Nanobody substitutions against Georgenia pyridoxamine 5'-phosphate oxidase

The surface that this nanobody covered on pyridoxamine 5'-phosphate oxidase from Georgenia consisted mainly of a short helix and the loops beside it. It offered a mixture of hydrophobic side chains, charged groups and exposed backbone.

Target sequence: MSLEVLGPRACRRLLDQVSVAWLAHCADGAAHMVPVNVAVHGTEVVVRSAYGRSLTAVVEGRLLTIAAGDFDEETRTGWSVTVTGRAHLIGDELVNPGAPTVDVWADLTSTVPVAVPMTTVTGRRVRR

Starting nanobody (VHH) sequence: QVQLVESGGGLVQAGGSLRLSCAASGRISDNIVVAWFRRAPGKEREFVAAIMWSSGNAYYTDSVKGRFTISRDHAKNTVSLQMNSLRPEDTAVYYCAAYDPARRGFVGGGSWGQGTRVTVSA

Co-folded model of the target and the binder:
């Protein structure tokens, strides 16, 4: 088994291949994770969230982490990428309909659009 | 420089209603998001609802959707939170704040105020 450390461009390409990831934050002494729809726009990952604790972290300027991965149990291969950054609300989407959007699997029309800058990006790939 | 003051809290029975008010003492720019947060004893502060000052577009955390309505009044320079069908778990101190997406932070000093206390009895 070989574990490859991925560079930033490879991590971005892998993130661009998925539409769902985990949004993580710390609350009440524990890590909390919720699935969110994601899209890569420029140097940021755009998500939509209705989870109150995650949105509090955004408004208070705390770090958020997005974790994505895809694993194949048959070949025992896969990849994971994490993005950590100081998230912010996307004012342009809230005011300008042409701003970056996220493809939403569920009807989450009242969700808040958030951008997480790719400030810290780490990735791994597992190959046999 | 805008200052925000919360009011309208009180004691109410479960199933009851309260209306909170967030009054601004200065100009609120068009791009500002005004939001309500709450902190229950022993818990972290959590987002409740937000409204775009200019458009009136509103956003809610899942636990209050359908029960709470946020609104703004440009003439009175206020944002209100109508809280219906209140439950004991809504008991908290409620805070309002202005967020500037362009600055990626709170406006007017960034400190939480004293808030307004809401107590929902069984």
């Amino acid at each position: 088994m070989s574990l490859e450390v991925l560079g930033p461009r490879a991590c971005r390409r892998l993130l661009d291949q998925v539409s769902v990831a985990w949004l993580a934050h710390c609350a009440d002494g524990a890590a909390h994770m919720v699935p969110v729809n994601v899209a890569v726009h420029g140097t940021e990952v755009v998500v939509r969230s209705a989870y109150g604790r995650s949105l509090t972290a955004v408004v208070e300027g705390r770090l958020l982490t997005i974790a994505a991965g895809d694993f194949d149990e048959e070949t025992r291969t896969g990849w994971s990428v994490t993005v950590t950054g100081r998230a912010h609300l996307i004012g342009d989407e809230l005011v300008n309909p042409g701003a970056p959007t996220v493809d939403v699997w569920a009807d989450l029309t009242s969700t808040v659009p958030v951008a997480v800058p790719m400030t810290t990006v780490t990735g791994r790939r597992v190959r046999r | 420089q805008v200052q925000l003051v919360e009011s309208g809290g009180g004691l109410v029975q479960a199933g009851g209603s309260l209306r909170l008010s967030c009054a601004a003492s200065g100009r609120i720019s068009d791009n500002i998001v005004v939001a309500w947060f709450r902190r229950a004893p022993g818990k972290e502060r959590e987002f409740v609802a937000a409204i775009m000052w200019s458009s009136g577009n509103a956003y809610y955390t899942d636990s209050v959707k359908g029960r709470f309505t946020i609104s703004r009044d440009h003439a009175k320079n206020t944002v209100s939170l109508q809280m219906n069908s209140l439950r004991p778990e809504d008991t908290a101190v409620y805070y309002c704040a202005a967020y500037d997406p362009a600055r990626r932070g709170f406006v007017g000093g960034g400190s939480w105020g004293q808030g307004t206390r809401v107590t929902v009895s069984a």

Residues are numbered sequentially along each chain, so the nanobody's numbers do not follow an antibody scheme. In the starting design, binder framework residues F37, F47 and W112 lay against the target helix, which ran from about G52 to E60. From CDR3, binder Y99 reached both V59 on that helix and L89 in a neighbouring target loop, while binder Y59 in CDR2 rested on target V112.

Every structure and every effect on binding described here was computed, and however reasonable they look, none was measured. Each mutant was made from the running best and compared with it, beginning with the starting design.

1. Y99L+P101L, both in CDR3, gave a poorer predicted binder. Binder Y99 had packed against target V59 and L89 and hydrogen-bonded to the L89 backbone, while binder P101 had rested on target G91. The mutant could not be placed reliably on the target, so there were no new contacts to read. Leucine is shorter than tyrosine and its side chain cannot hydrogen-bond, which may have mattered at position 99, but the two substitutions were not separated.

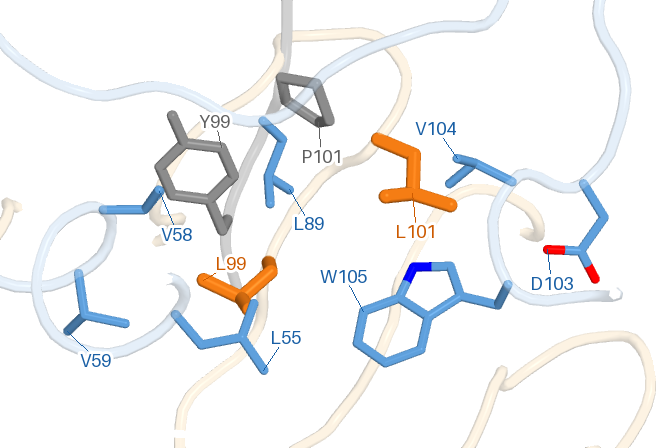
Y99L+P101L near target L55, V58, V59 and L89, with old side chains in gray, new ones in orange and target residues in blue. The close-ups each come from a single predicted structure, whose polar contacts are dashed; a bond that most other predictions lack is treated as absent in the text.

2. M52Y, in CDR2, produced a large predicted gain. The methionine had only grazed target V95, whereas the tyrosine lay against target G91 and D92 and hydrogen-bonded to the I90 backbone. Other binder residues engaged too, V33 with target L89 and S55 with target D92 and L94. Glycine leaves a loop's backbone accessible, so this patch probably suited a flat ring tipped with a hydroxyl. This mutant became the running best.

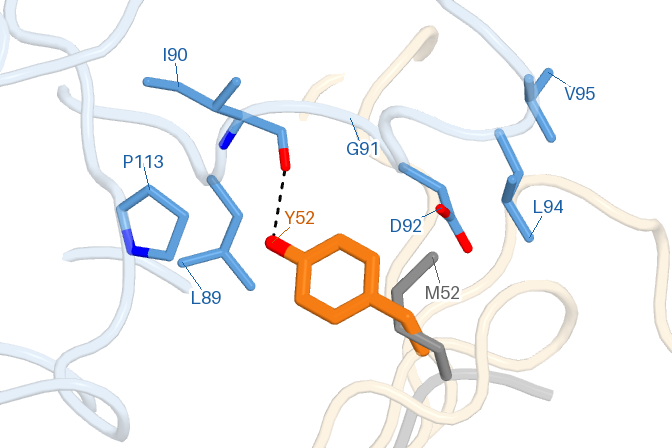
M52Y beside target I90, G91, D92 and V95.

3. With A58K, also in CDR2, predicted binding was essentially unchanged. The alanine had made only marginal contact with target S110, and the lysine found no lasting partner, although binder P101 picked up a contact with target I90. A flexible, charged side chain left in solvent would be expected to add little and cost little. The substitution was not kept.

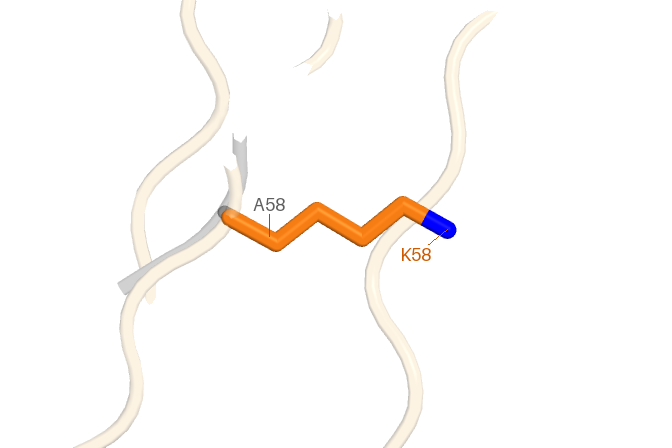
A58K, with no target residue near enough to be drawn.

4. Y52R+A58S made the nanobody far less likely to bind, by the model. No dependable pose emerged for this CDR2 pair. It removed the tyrosine that had engaged target I90, G91 and D92, along with an alanine that had hardly reached target S110. Since position 58 had just tolerated lysine, exchanging the rigid ring for a flexible arginine was the likelier cause, though it was not tested alone.

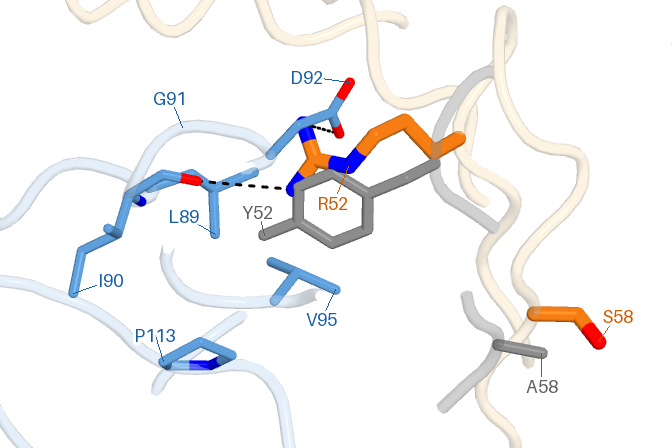
Y52R+A58S with target I90, G91, D92 and P113.

5. Y99W, in CDR3, was a predicted loss. Tryptophan kept the packing against target V59 and L89 and added H88, and binder P101 gained contacts with target L89 and I90. However, the hydrogen bond from position 99 moved from the backbone of target L89 to that of V59. An indole presents its donor in a different place from a tyrosine hydroxyl, and the result suggested that the link to the loop was worth more than the extra packing.

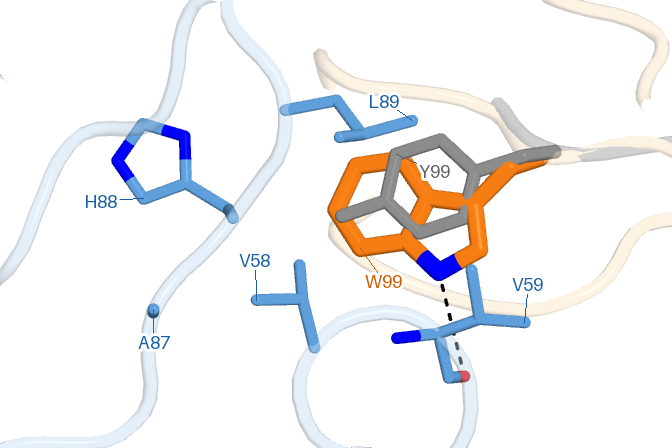
Y99W among target V58, V59, H88 and L89.

6. R104L, further along CDR3, yielded a poorer predicted binder. The arginine had formed a salt bridge with target E44 and leaned on target H88, and leucine kept only the H88 contact. In the binder framework, F37 lost target T56 and the binder's own E44 lost target D28, while new contacts appeared with target S110 and I90. Removing a positive charge beside an acidic residue was a plausible part of the cost. The running best still carried M52Y alone.

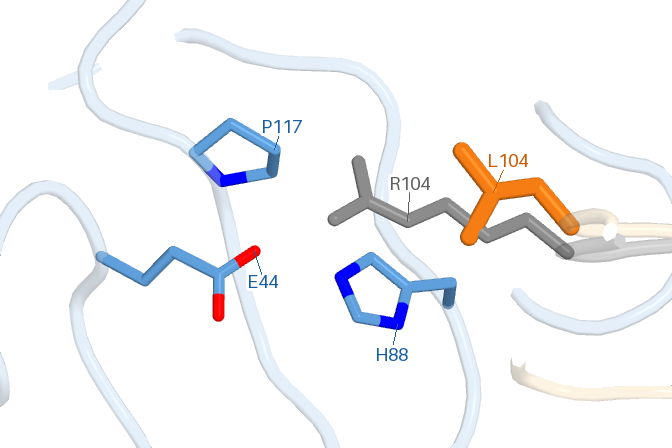
R104L next to target E44, H88 and P117.

7. N31R+P101L, in CDR1 and CDR3, was more likely to bind, by the model. Binder N31 had brushed target V95, and R31 held no stable contact. At position 101, proline's contact with target G91 gave way to leucine packing against L89 and I90, a sensible match of aliphatic groups. Binder N57 and Y59 gained hydrogen bonds to target D92 and binder Y52 reached target P113, while binder E44, F47 and S55 gave up hydrogen bonds. The contacts pointed toward P101L, without excluding a contribution from R31. Both were carried forward, and the result made Y99L the stronger suspect in the first mutant.

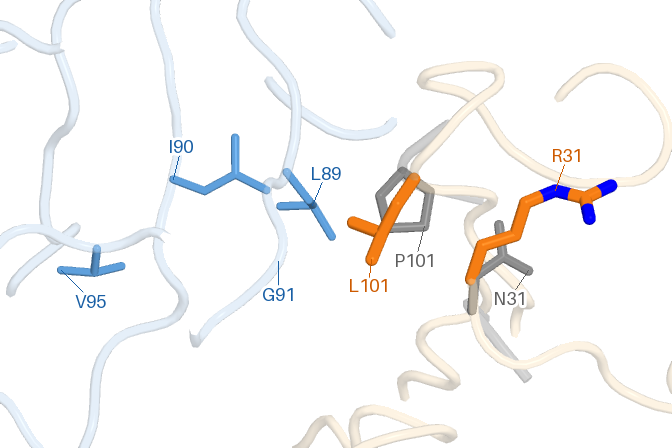
N31R+P101L with target L89, I90, G91 and V95.

8. S54F+F106L brought a predicted gain. In CDR2, a serine with no regular partner became a phenylalanine resting on target V95, which put a nonpolar ring over a nonpolar side chain. In CDR3, leucine kept the contact that F106 had made with target V59, and binder W112 now reached that valine as well, perhaps because the smaller neighbour left room. Either substitution could have been responsible, and both entered the running best.

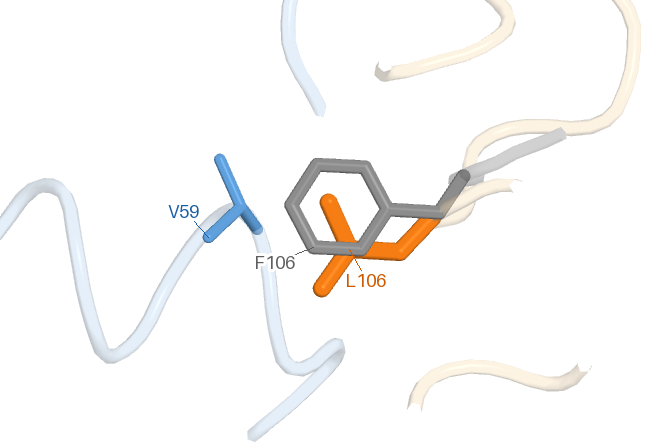
F106L against target V59.

9. Y52N+Y59K, replacing two CDR2 tyrosines, was a poorer predicted binder. Asparagine held none of the contacts that binder Y52 had made with target I90, G91, D92 and P113. Binder Y59 had hydrogen-bonded to target D92 and lain along S110, T111 and V112; the lysine instead bonded to the backbone of target L108 and sat close to the positive charge of target R48. Lost aromatic packing and charge repulsion probably both contributed, despite a salt bridge gained between binder E44 and target R62.

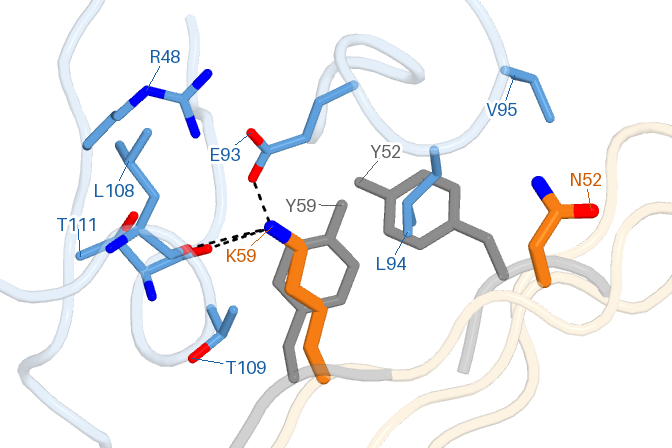
Y52N+Y59K with target R48, V95, L108 and T111.

10. R104L, now made in the updated running best, caused a large predicted loss. This time the mutant had no trustworthy pose. In the running best, binder R104 had simply packed against target H88, without the earlier salt bridge to target E44, so that bridge could not be the whole reason leucine fared worse on both occasions. Arginine's length or its longer-range electrostatics may have mattered, but the contacts did not explain the size of the effect.

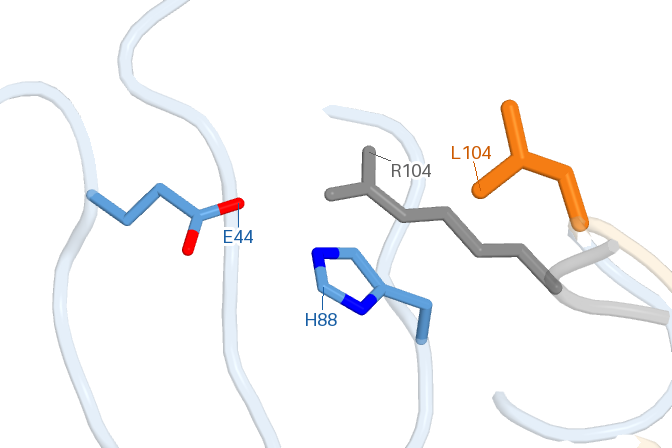
R104L laid onto the earlier design's pose, beside target E44 and H88.

11. N57R+R104T left the nanobody much less likely to bind, by the model. In CDR2, the hydrogen bond from binder N57 to target D92 was replaced by simple packing, and arginine formed no salt bridge despite its complementary charge. In CDR3, threonine still touched target H88. Binder F47 also lost its main-chain hydrogen bond with target G52. The result agreed with the earlier costs of replacing R104, although N57R may have shared the blame.

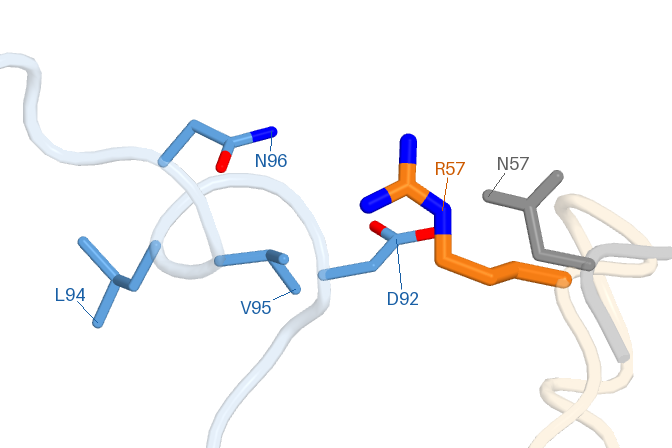
N57R near target D92, L94, V95 and N96.

12. Y99I+L106P, both in CDR3, gave a far poorer predicted binder. Isoleucine packed against target L55, V59 and L89 but could not supply tyrosine's hydrogen bond to the L89 backbone. Proline only skimmed target V58 and V59, where leucine had packed on V59, and its constrained backbone may have altered the loop. Some contacts were gained elsewhere, but binder R45 and F47 lost their backbone hydrogen bonds to target T56 and G52, suggesting a less favorable fit along the helix.

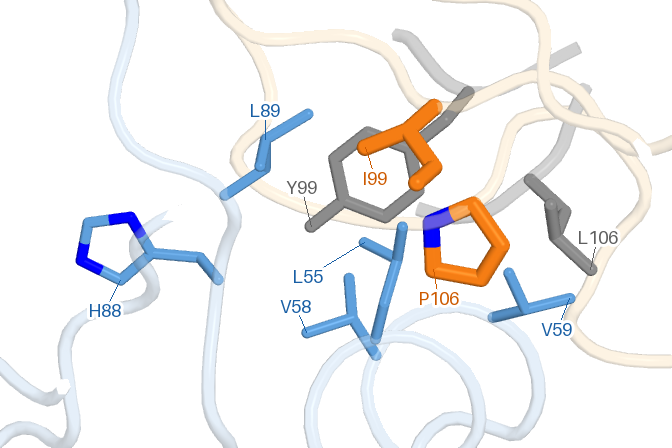
Y99I+L106P among target L55, V58, V59 and L89.

13. For Y52F+L106F, the predicted loss was large. Binder F52 still lay on target G91 and D92, but it lacked the hydroxyl for the I90 backbone hydrogen bond and no longer reached P113. Restoring binder F106 preserved that position's contact with target V59, while binder W112 lost its own, consistent with the crowding suggested by mutant 8. The packing of binder V33 on target L89 and the salt bridge from binder R45 to target E60 also disappeared. The missing hydroxyl was a likely contributor, though its share could not be separated.

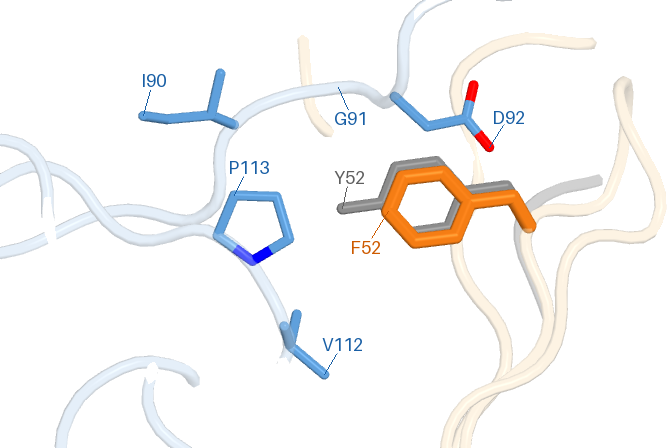
Y52F beside target I90, G91, D92 and P113.

14. V33F+L101F, in CDR1 and CDR3, was less likely to bind, by the model. Both rings kept contact with target L89, and binder F101 covered target G91 and V95 as well as I90. The nanobody shifted, however, and although it gained some framework contacts, it lost the hydrogen bonds from binder Y52 to target I90 and from binder F47 to target G52. Two bulkier residues around the same target leucine may have pushed those partners out of alignment.

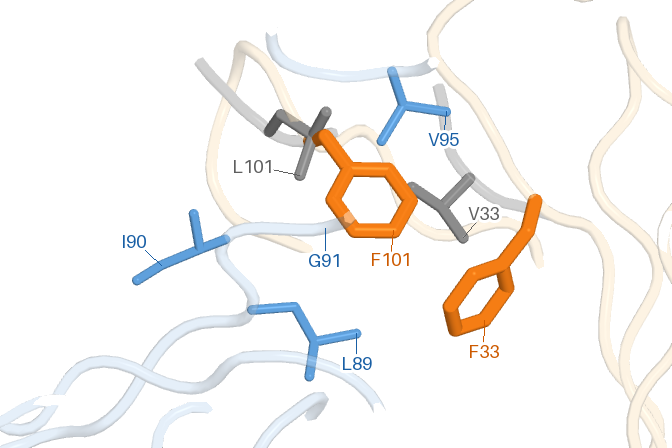
V33F+L101F around target L89, I90, G91 and V95.

15. Y52W, alone in CDR2, ended in a predicted loss. Tryptophan stayed against target D92 but gave up G91, P113 and the hydrogen bond to the I90 backbone, and binder V33 came away from target L89. Added contacts from binder Y59 and L101, with target T109 and G91 respectively, did not compensate. This single substitution suggested that an aromatic ring was not sufficient here, and that tyrosine's size and hydroxyl position both suited the site.

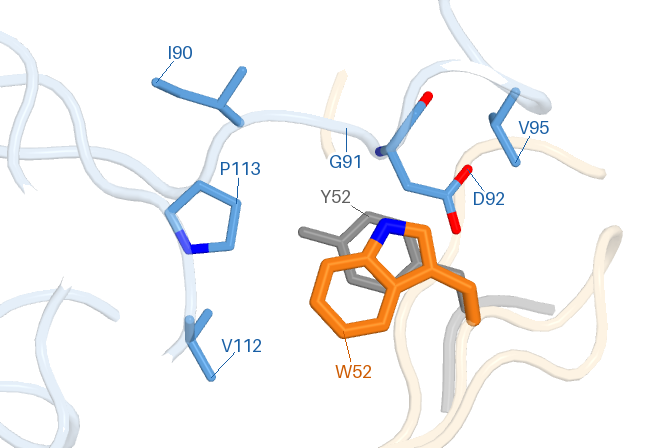
Y52W with target I90, G91, D92 and P113.

The best design overall was mutant 8, which carried N31R+M52Y+S54F+P101L+F106L. It was a far better predicted binder than the starting design, and its interface was modelled with confidence.

Final sequence: QVQLVESGGGLVQAGGSLRLSCAASGRISDRIVVAWFRRAPGKEREFVAAIYWFSGNAYYTDSVKGRFTISRDHAKNTVSLQMNSLRPEDTAVYYCAAYDLARRGLVGGGSWGQGTRVTVSA

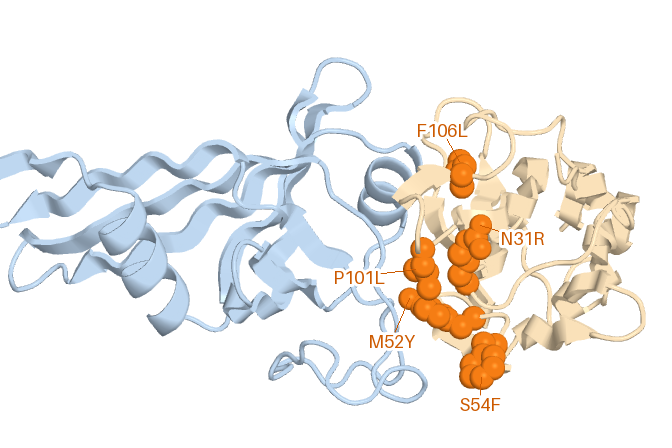
The whole final complex, with the target in pale blue, the binder in pale orange and the side chains that differ from the start as orange spheres.

For this target, the predictions favored tyrosines at binder positions 52 and 99, each combining ring packing with a hydrogen bond to the backbone of the target loop, at I90 and L89 respectively. They also favored arginine at binder position 104, beside target H88, although the reason was less clear. These three preferences had the support of single substitutions.

The evidence elsewhere came from paired substitutions and was less direct. It favored moderate aliphatic side chains, with binder V33 and L101 on target L89 and binder L106 on target V59, along with a hydrophobic ring at binder position 54 over target V95. Target D92 was served by the neutral hydrogen-bond donors N57 and Y59 of the binder. Framework residues F37, R45, F47 and W112 covered the target helix but were never varied, and binder positions 31 and 58 offered little direct contact.

The predictions argued against replacing either key tyrosine, even with another aromatic residue, and against removing binder R104. More tentatively, they disfavored crowding target L89 with large rings, placing a positive charge near target R48 and putting proline at binder position 106. Extra packing did not make up the difference in any mutant that lost a tyrosine's hydrogen bond to the target loop's backbone.